Reshaping a nanobody against a Spiroplasma citri DNA uptake protein

The nanobody covers a patch of helices and adjoining loops on a DNA uptake protein from Spiroplasma citri, where hydrophobic side chains lie among charged and polar ones. Every structure and every effect on binding described here comes from computation, not measurement.

The target sequence, possibly a single domain of the protein: MIQNNTKFRTFQFGGLKFTVLHKTINDDDENNNSLVLLVKINQYQILLTGDISKKIEINLLKEQLYPITLLQVPHHGSETSSSLVFLHKIMPKVCFISGEKTKRQNYPAPIVIENLKTIRCQIYFTNGK

The starting nanobody: DVQLVESGGGLVQPGGSLRLSCAASGRTSDILLSGWFRQAPGKEREFVVAIFDDGITRDAVSLEGRFTISRDNAKNTVYLQINSLRPEDTAVYYCASVTPDGYERSSGYDFFDYWGQGTLVTVSS

Folding the sequences together gives this model.
């Protein structure tokens, strides 16, 4: 049973602390069923967002996520996510964008790059093919 | 439908302090984030500080901690406390808010979808 308004599940593995912030919620948009994980390694916090949209980002605004060391930019930098409001909430130092998942979209969207630069996140691109 | 009205601007001496107020009315329960911007003469509007619904605050990376935002939920009012005022703080200060609709439609800097008219702060040189 998955509950959106209850305490998030936290577990440890290999010296890492994992917190599940979002998972399948019976959403018609398959991207919004992506797993969102906060991973703690000593003082570093890594936020893994999958392909979530702004709809899910709004829910994450309620969470205590500052400071984020490394952000996996949602949905390969799709304009459907990475709002400045969300980015201001979490203020990531390093942001990485996977460049491989688009068949019909030109990712990352220029607006997403602009937003990441506005909060001074250091941007790295990956080629995960 | 959110309306924002700033007050508290004026002429101040360098080194002084000033508190700006932003009274919100209308559908204030929709507000996700409130913030302050400023625009100095001849410059682009810049982000100063924001407060989220849960009380978390964020300021612009360059501000050196002189700007503090707070909120009184009972009065639907957000405050900007400016300390150690300098001549370069002379600007029109704007209150702004974000609602879910603005959040969904945001494209860069326009995620704040409601704005006040601004209040002028002048720091004598």
């Amino acid at each position: 049973m998955i509950q959106n308004n209850t305490k998030f599940r936290t577990f440890q593995f290999g010296g890492l602390k994992f917190t599940v912030l979002h998972k399948t919620i019976n959403d018609d948009d398959e991207n919004n069923n992506s797993l969102v994980l906060l991973v703690k390694i000593n003082q570093y916090q890594i936020l893994l967002t999958g392909d979530i949209s702004k709809k899910i980002e709004i829910n994450l605004l309620k969470e205590q996520l500052y400071p984020i060391t490394l952000l996996q930019v949602p949905h390969h930098g799709s304009e459907t996510s990475s709002s400045l409001v969300f980015l201001h909430k979490i203020m990531p130092k390093v942001c990485f964008i996977s460049g491989e998942k688009t068949k019909r979209q030109n990712y990352p969207a220029p607006i997403v790059i602009e937003n990441l630069k506005t909060i001074r996140c250091q941007i790295y691109f990956t080629n995960g093919k | 439908d959110v309306q924002l009205v700033e007050s508290g601007g004026g002429l101040v001496q360098p080194g002084g302090s000033l508190r700006l107020s932003c009274a919100a009315s209308g559908r204030t329960s929709d507000i996700l984030l409130s913030g302050w911007f400023r625009q100095a003469p001849g410059k682009e509007r810049e982000f100063v500080v924001a407060i989220f619904d849960d009380g978390i605050t964020r300021d612009a990376v360059s501000l050196e901690g002189r700007f503090t935002i707070s909120r009184d939920n009972a009065k639907n009012t957000v405050y900007l406390q400016i300390n150690s005022l300098r001549p370069e703080d002379t600007a029109v200060y704007y209150c702004a808010s974000v609602t879910p609709d603005g959040y969904e439609r945001s494209s860069g800097y326009d995620f704040f979808d409601y704005w006040g008219q601004g209040t002028l702060v002048t720091v004598s040189s």

Residues are numbered sequentially along each chain, not by an antibody scheme. At the outset, the binder's CDR2 lies against target H88 and K89, while CDR3 stretches from the helix bearing target K54 and I58 across L84 and V85 to T118. Each design applies its swaps to the incumbent, the best design so far, and is compared with it.

I56V+Y103R is predicted to diminish binding. The binder's Y103, in CDR3, rests against target K54, E57, I58, S83 and V85 and hydrogen-bonds to E57 and S83, whereas I56 in CDR2 only grazes target K89. Arginine may be a poor substitute for a flat ring in this partly hydrophobic site, but the variant has no reliable pose to confirm that. The starting design stays.

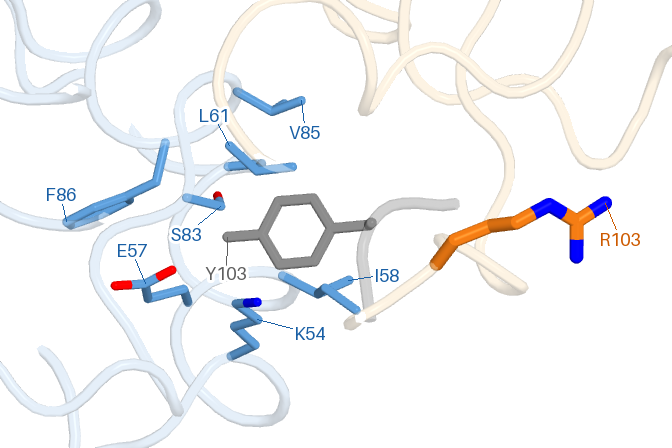
Y103R, with the variant overlaid on the earlier pose, shows the old side chain in gray, the new in orange and target residues including K54, E57 and I58 in blue. Dashes in these pictures mark polar contacts in a single prediction; the text counts only contacts that most of the models share.

I56N+E104G underperforms in silico. Both original residues are peripheral: I56 brushes target K89, and E104 in CDR3 brushes target K54, K55 and I58. Glycine could loosen the loop, but with no dependable pose the contacts leave the loss unexplained.

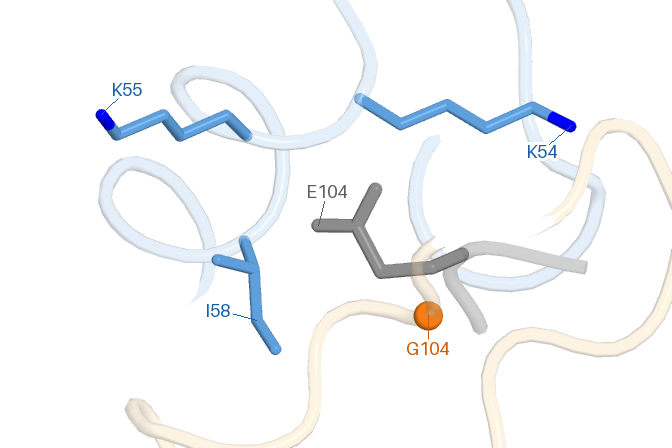
E104G is shown beside target K54, K55 and I58.

L33M+R105K is predicted to bind more tightly. In CDR1, methionine lies against target V85 just as leucine did, and CDR3 position 105 has no lasting target contact as either arginine or lysine. The more flexible methionine might fit the valine better, though the contacts reveal no cause and neither swap can be credited alone. This design becomes the incumbent.

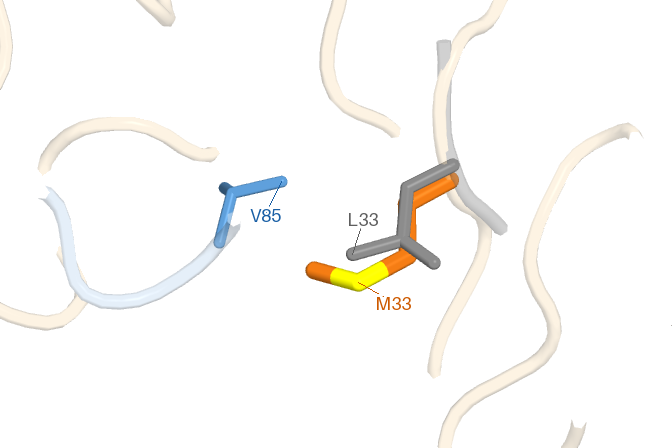
L33M is shown with target V85.

L32I+S106G is predicted to be neutral. CDR1 position 32 keeps its hydrophobic contact with target I58. In CDR3, the backbone hydrogen bond from S106 to target K54 gives way to a glancing touch, and binder V98 leaves target V85. These small losses appear tolerable, but the swaps are not kept.

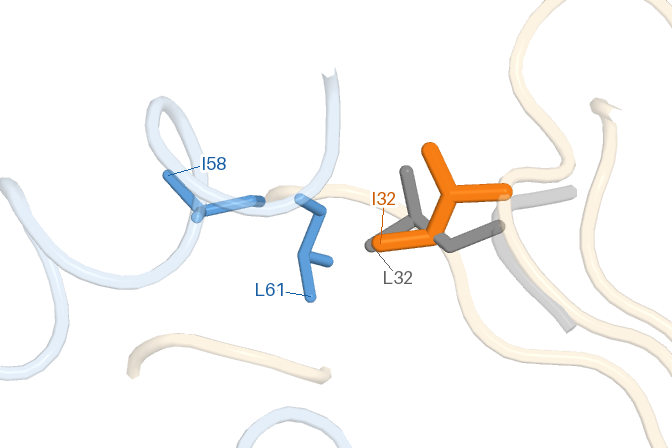
L32I is shown near target I58 and L61.

F52Q+Y109Q is predicted to be strongly deleterious. In the incumbent, F52 of CDR2 leans on target H88 and K89, while Y109 of CDR3 contacts target L84 and hydrogen-bonds to H88. Glutamine can form hydrogen bonds but lacks a ring's broad face, so stripping both aromatics from around H88 plausibly costs packing. The variant's pose is too uncertain to check this.

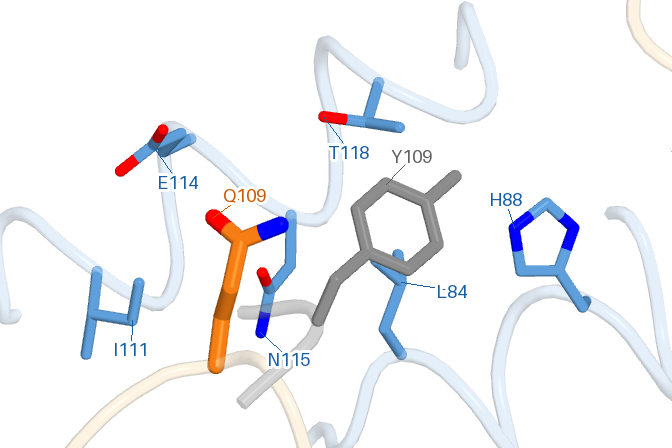
Y109Q, with the variant overlaid on the earlier pose, is shown among target L84, H88 and T118.

D101E+F111A is predicted to boost binding greatly. Both positions are in CDR3, and 101 makes no stable target contact before or after. The binder's F111 sat against target L84 and V85, and alanine only skims V85. Elsewhere, Y103 loses its hydrogen bond to target S83, but binder S107 gains hydrogen bonds to target K54 and the E79 backbone, plus a backbone-to-backbone bond with L84.

Removing the bulky ring may let the loop settle closer, although the two swaps are never tested apart. A residue that touches the target is not necessarily helping. This design is the new incumbent, carrying L33M+R105K forward too.

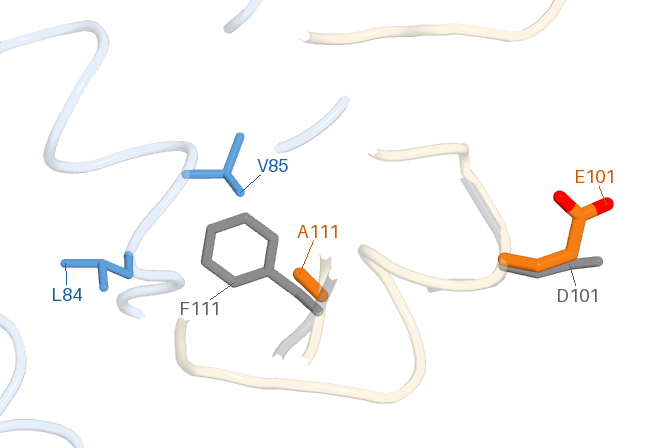
F111A and D101E are shown with target L84 and V85.

F52Y+S106E is predicted to be harmless, with no clear gain. Tyrosine at 52 adds hydrogen bonds to the backbone of target V85 and K89 but gives up packing on H88. Glutamate at 106 retains the bond to target K54, as suits a contact made through the backbone. Binder E104 now meets target I58, while Y109 loses its bond to H88 and its contact with T118. Gains and losses seem to cancel, and the incumbent stands.

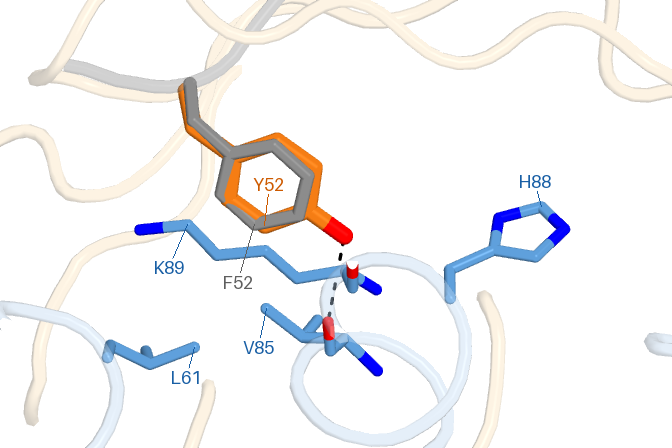
F52Y is shown with target L61, V85, H88 and K89.

Y103H+Y109V is predicted to bind more weakly. Histidine at 103 bonds to target S83 and, through its backbone, to K54, but no longer reaches E57 or L61. Valine at 109 hardly meets target L84 and loses H88 and T118. Binder M33 picks up H88, yet R58 loses it and framework V61 parts from target R120. The smaller side chains probably cannot span what the tyrosines covered.

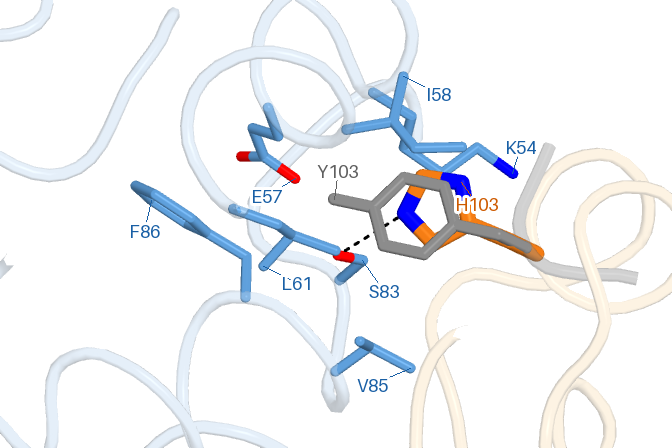
Y103H is shown among target K54, E57, I58, L61, S83 and V85.

R58D+Y109W underperforms by a wide margin in silico. The long R58 of CDR2 lies along target Y66, H88 and M91 and hydrogen-bonds to the backbone of H88 and K89. Aspartate contacts only H88, and cannot donate to backbone carbonyls as arginine can. Tryptophan at 109 packs against target L84 and H88 but loses the H88 hydrogen bond and the T118 contact. Y103 regains its bond to target S83, which evidently does not compensate.

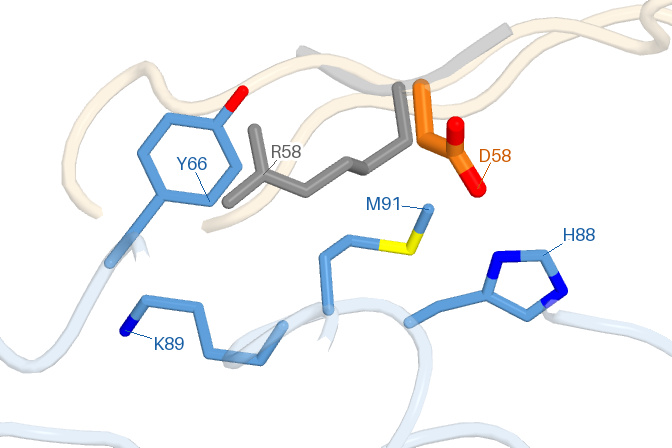
R58D is shown with target Y66, H88, K89 and M91.

D54N+Y109W is predicted to be very harmful. The binder's D54, in CDR2, forms a salt bridge with target K89. Asparagine, similar in shape but uncharged, merely brushes K89, L61, E63 and Q64. Tryptophan behaves as before, Y103 again bonds to target S83, and framework F47 slips off target H88. The lost charge pair is a reasonable suspect, but Y109W appears in both this design and the previous one and could account for much of either drop.

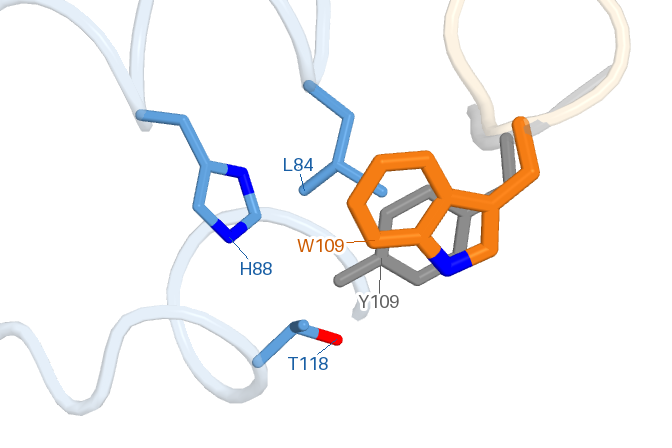
Y109W is shown with target L84, H88 and T118.

Y103G+S107G is predicted to diminish binding sharply. Without its ring, position 103 only grazes target K54, K55 and I58. Glycine at 107 loses serine's hydrogen bonds to target K54, E79, L84 and N115, along with its packing on I111. Other contacts shift, with binder F52 moving from target V85 to L61 and L32 reaching target K62. Even the backbone bonds at 107 vanish, suggesting that the more flexible loop no longer sits in place.

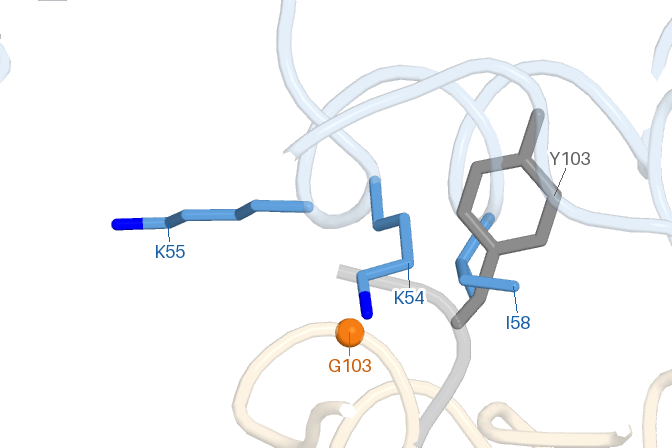
Y103G, with the old binder overlaid on the new pose, is shown near target K54, K55 and I58.

With R58T+Y103D, the design is predicted to bind more weakly. Threonine at 58 touches and hydrogen-bonds to target H88 but falls short of Y66, K89 and M91. Aspartate at 103 keeps target I58 and V85 and bonds to S83 and, through its backbone, K54. It loses E57 and L61, although binder L32 picks up the latter. Both replacements probably lack reach, and an acid may also be unwelcome near target E57.

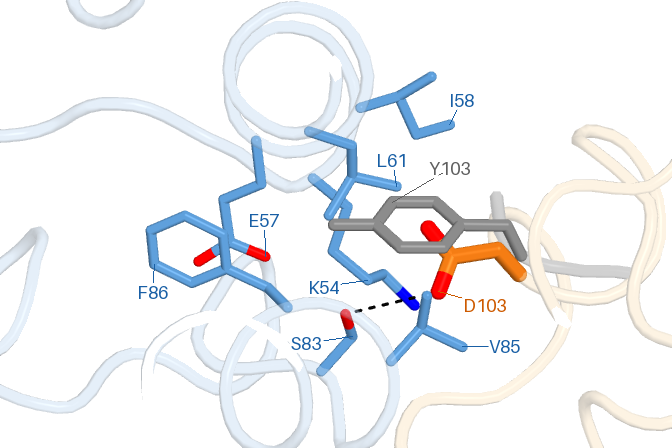
Y103D is shown among target K54, E57, I58, L61, S83 and V85.

L32E+S107E is predicted to be highly deleterious. Position 32 trades its packing on target I58 for a salt bridge with K62. Glutamate at 107 keeps the I111 contact and the backbone bond to N115, but loses the bonds to target K54, E79 and L84. Binder V98 and Y109 also leave target V85 and T118, respectively, while Y103 bonds to S83. A longer, acidic side chain seems ill suited to serine's place near E79, and the new salt bridge does not rescue the design.

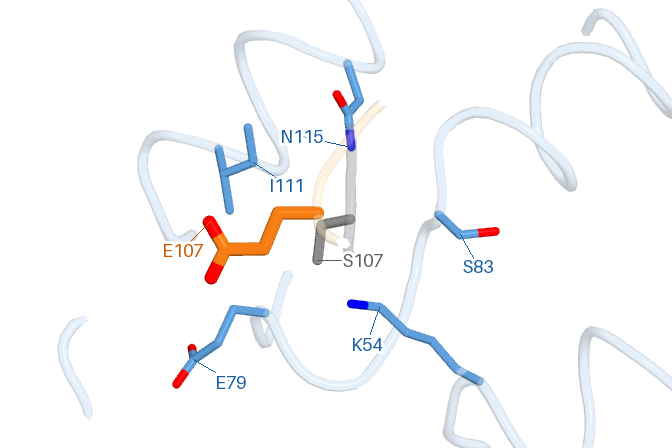
S107E is shown with target K54, E79, S83, I111 and N115.

E104W+S107Y underperforms in silico. Tryptophan turns the light touch at 104 into packing against target K54, K55 and I58. Tyrosine at 107 spreads over target K54, E79, T80, S81 and S83 and preserves the bonds to E79, L84 and N115, but loses the K54 bond and the I111 contact. Next door, Y103 leaves target E57 and bonds to K54 instead, and binder F52 lifts off V85. The added bulk may cover more surface at the expense of better-placed contacts.

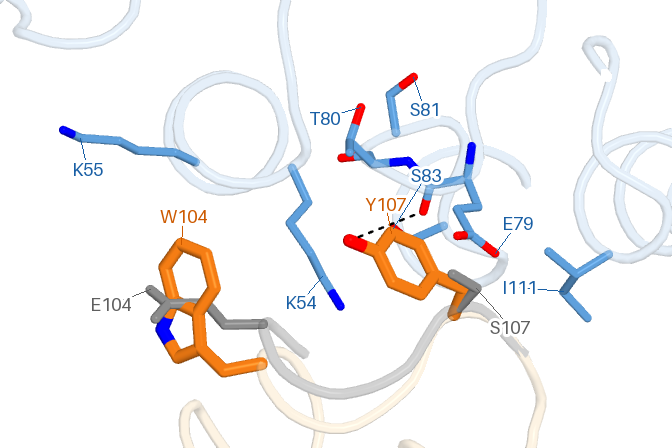
S107Y and E104W are shown with target K54, K55, I58, E79, S83 and I111.

R58Y+Y103W is predicted to bind far more weakly, and it yields no trustworthy pose. Tyrosine at 58 is unlikely to reproduce arginine's bonds to the backbone of target H88 and K89. Tryptophan at 103 is larger than tyrosine and lacks the hydroxyl that can bond to target E57. Either change could be responsible.

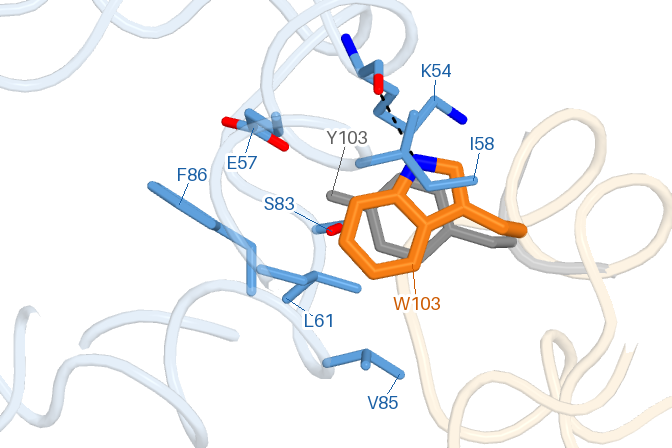
Y103W is shown among target K54, E57, I58, L61, S83 and V85.

The best design overall carries L33M+D101E+R105K+F111A. It far outperforms the starting nanobody in silico, and its interface is modelled with moderate confidence.

Its sequence: DVQLVESGGGLVQPGGSLRLSCAASGRTSDILMSGWFRQAPGKEREFVVAIFDDGITRDAVSLEGRFTISRDNAKNTVYLQINSLRPEDTAVYYCASVTPEGYEKSSGYDAFDYWGQGTLVTVSS

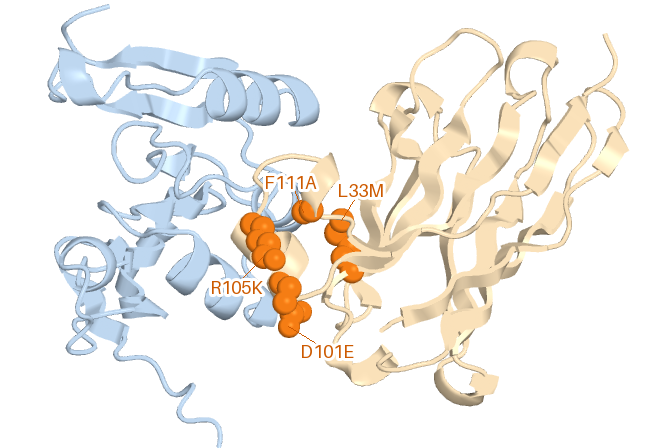
The whole final complex shows the target in pale blue, the binder in pale orange and the side chains that differ from the start as orange spheres.

Because all swaps came in pairs, the preferences at single positions are inferences. In CDR3, the predictions favor tyrosine at 103, covering target I58, L61 and V85 while bonding to E57, and tyrosine at 109, bridging L84, H88 and T118. They favor a small serine at 107, bonded to target K54, E79, L84 and N115, and alanine at 111 together with glutamate at 101. Position 106, which bonds through its backbone, appears tolerant.

In CDR2, the predictions favor phenylalanine or tyrosine at 52, an acid at 54 facing target K89, and arginine at 58 reaching the H88 and K89 backbone. Hydrophobic residues at CDR1 positions 32 and 33 cover target I58 and V85. The changes to avoid are shrinking or enlarging the tyrosines at 103 and 109, replacing R58, removing the charge at 54, and putting glycine, an acid or a large ring at 107.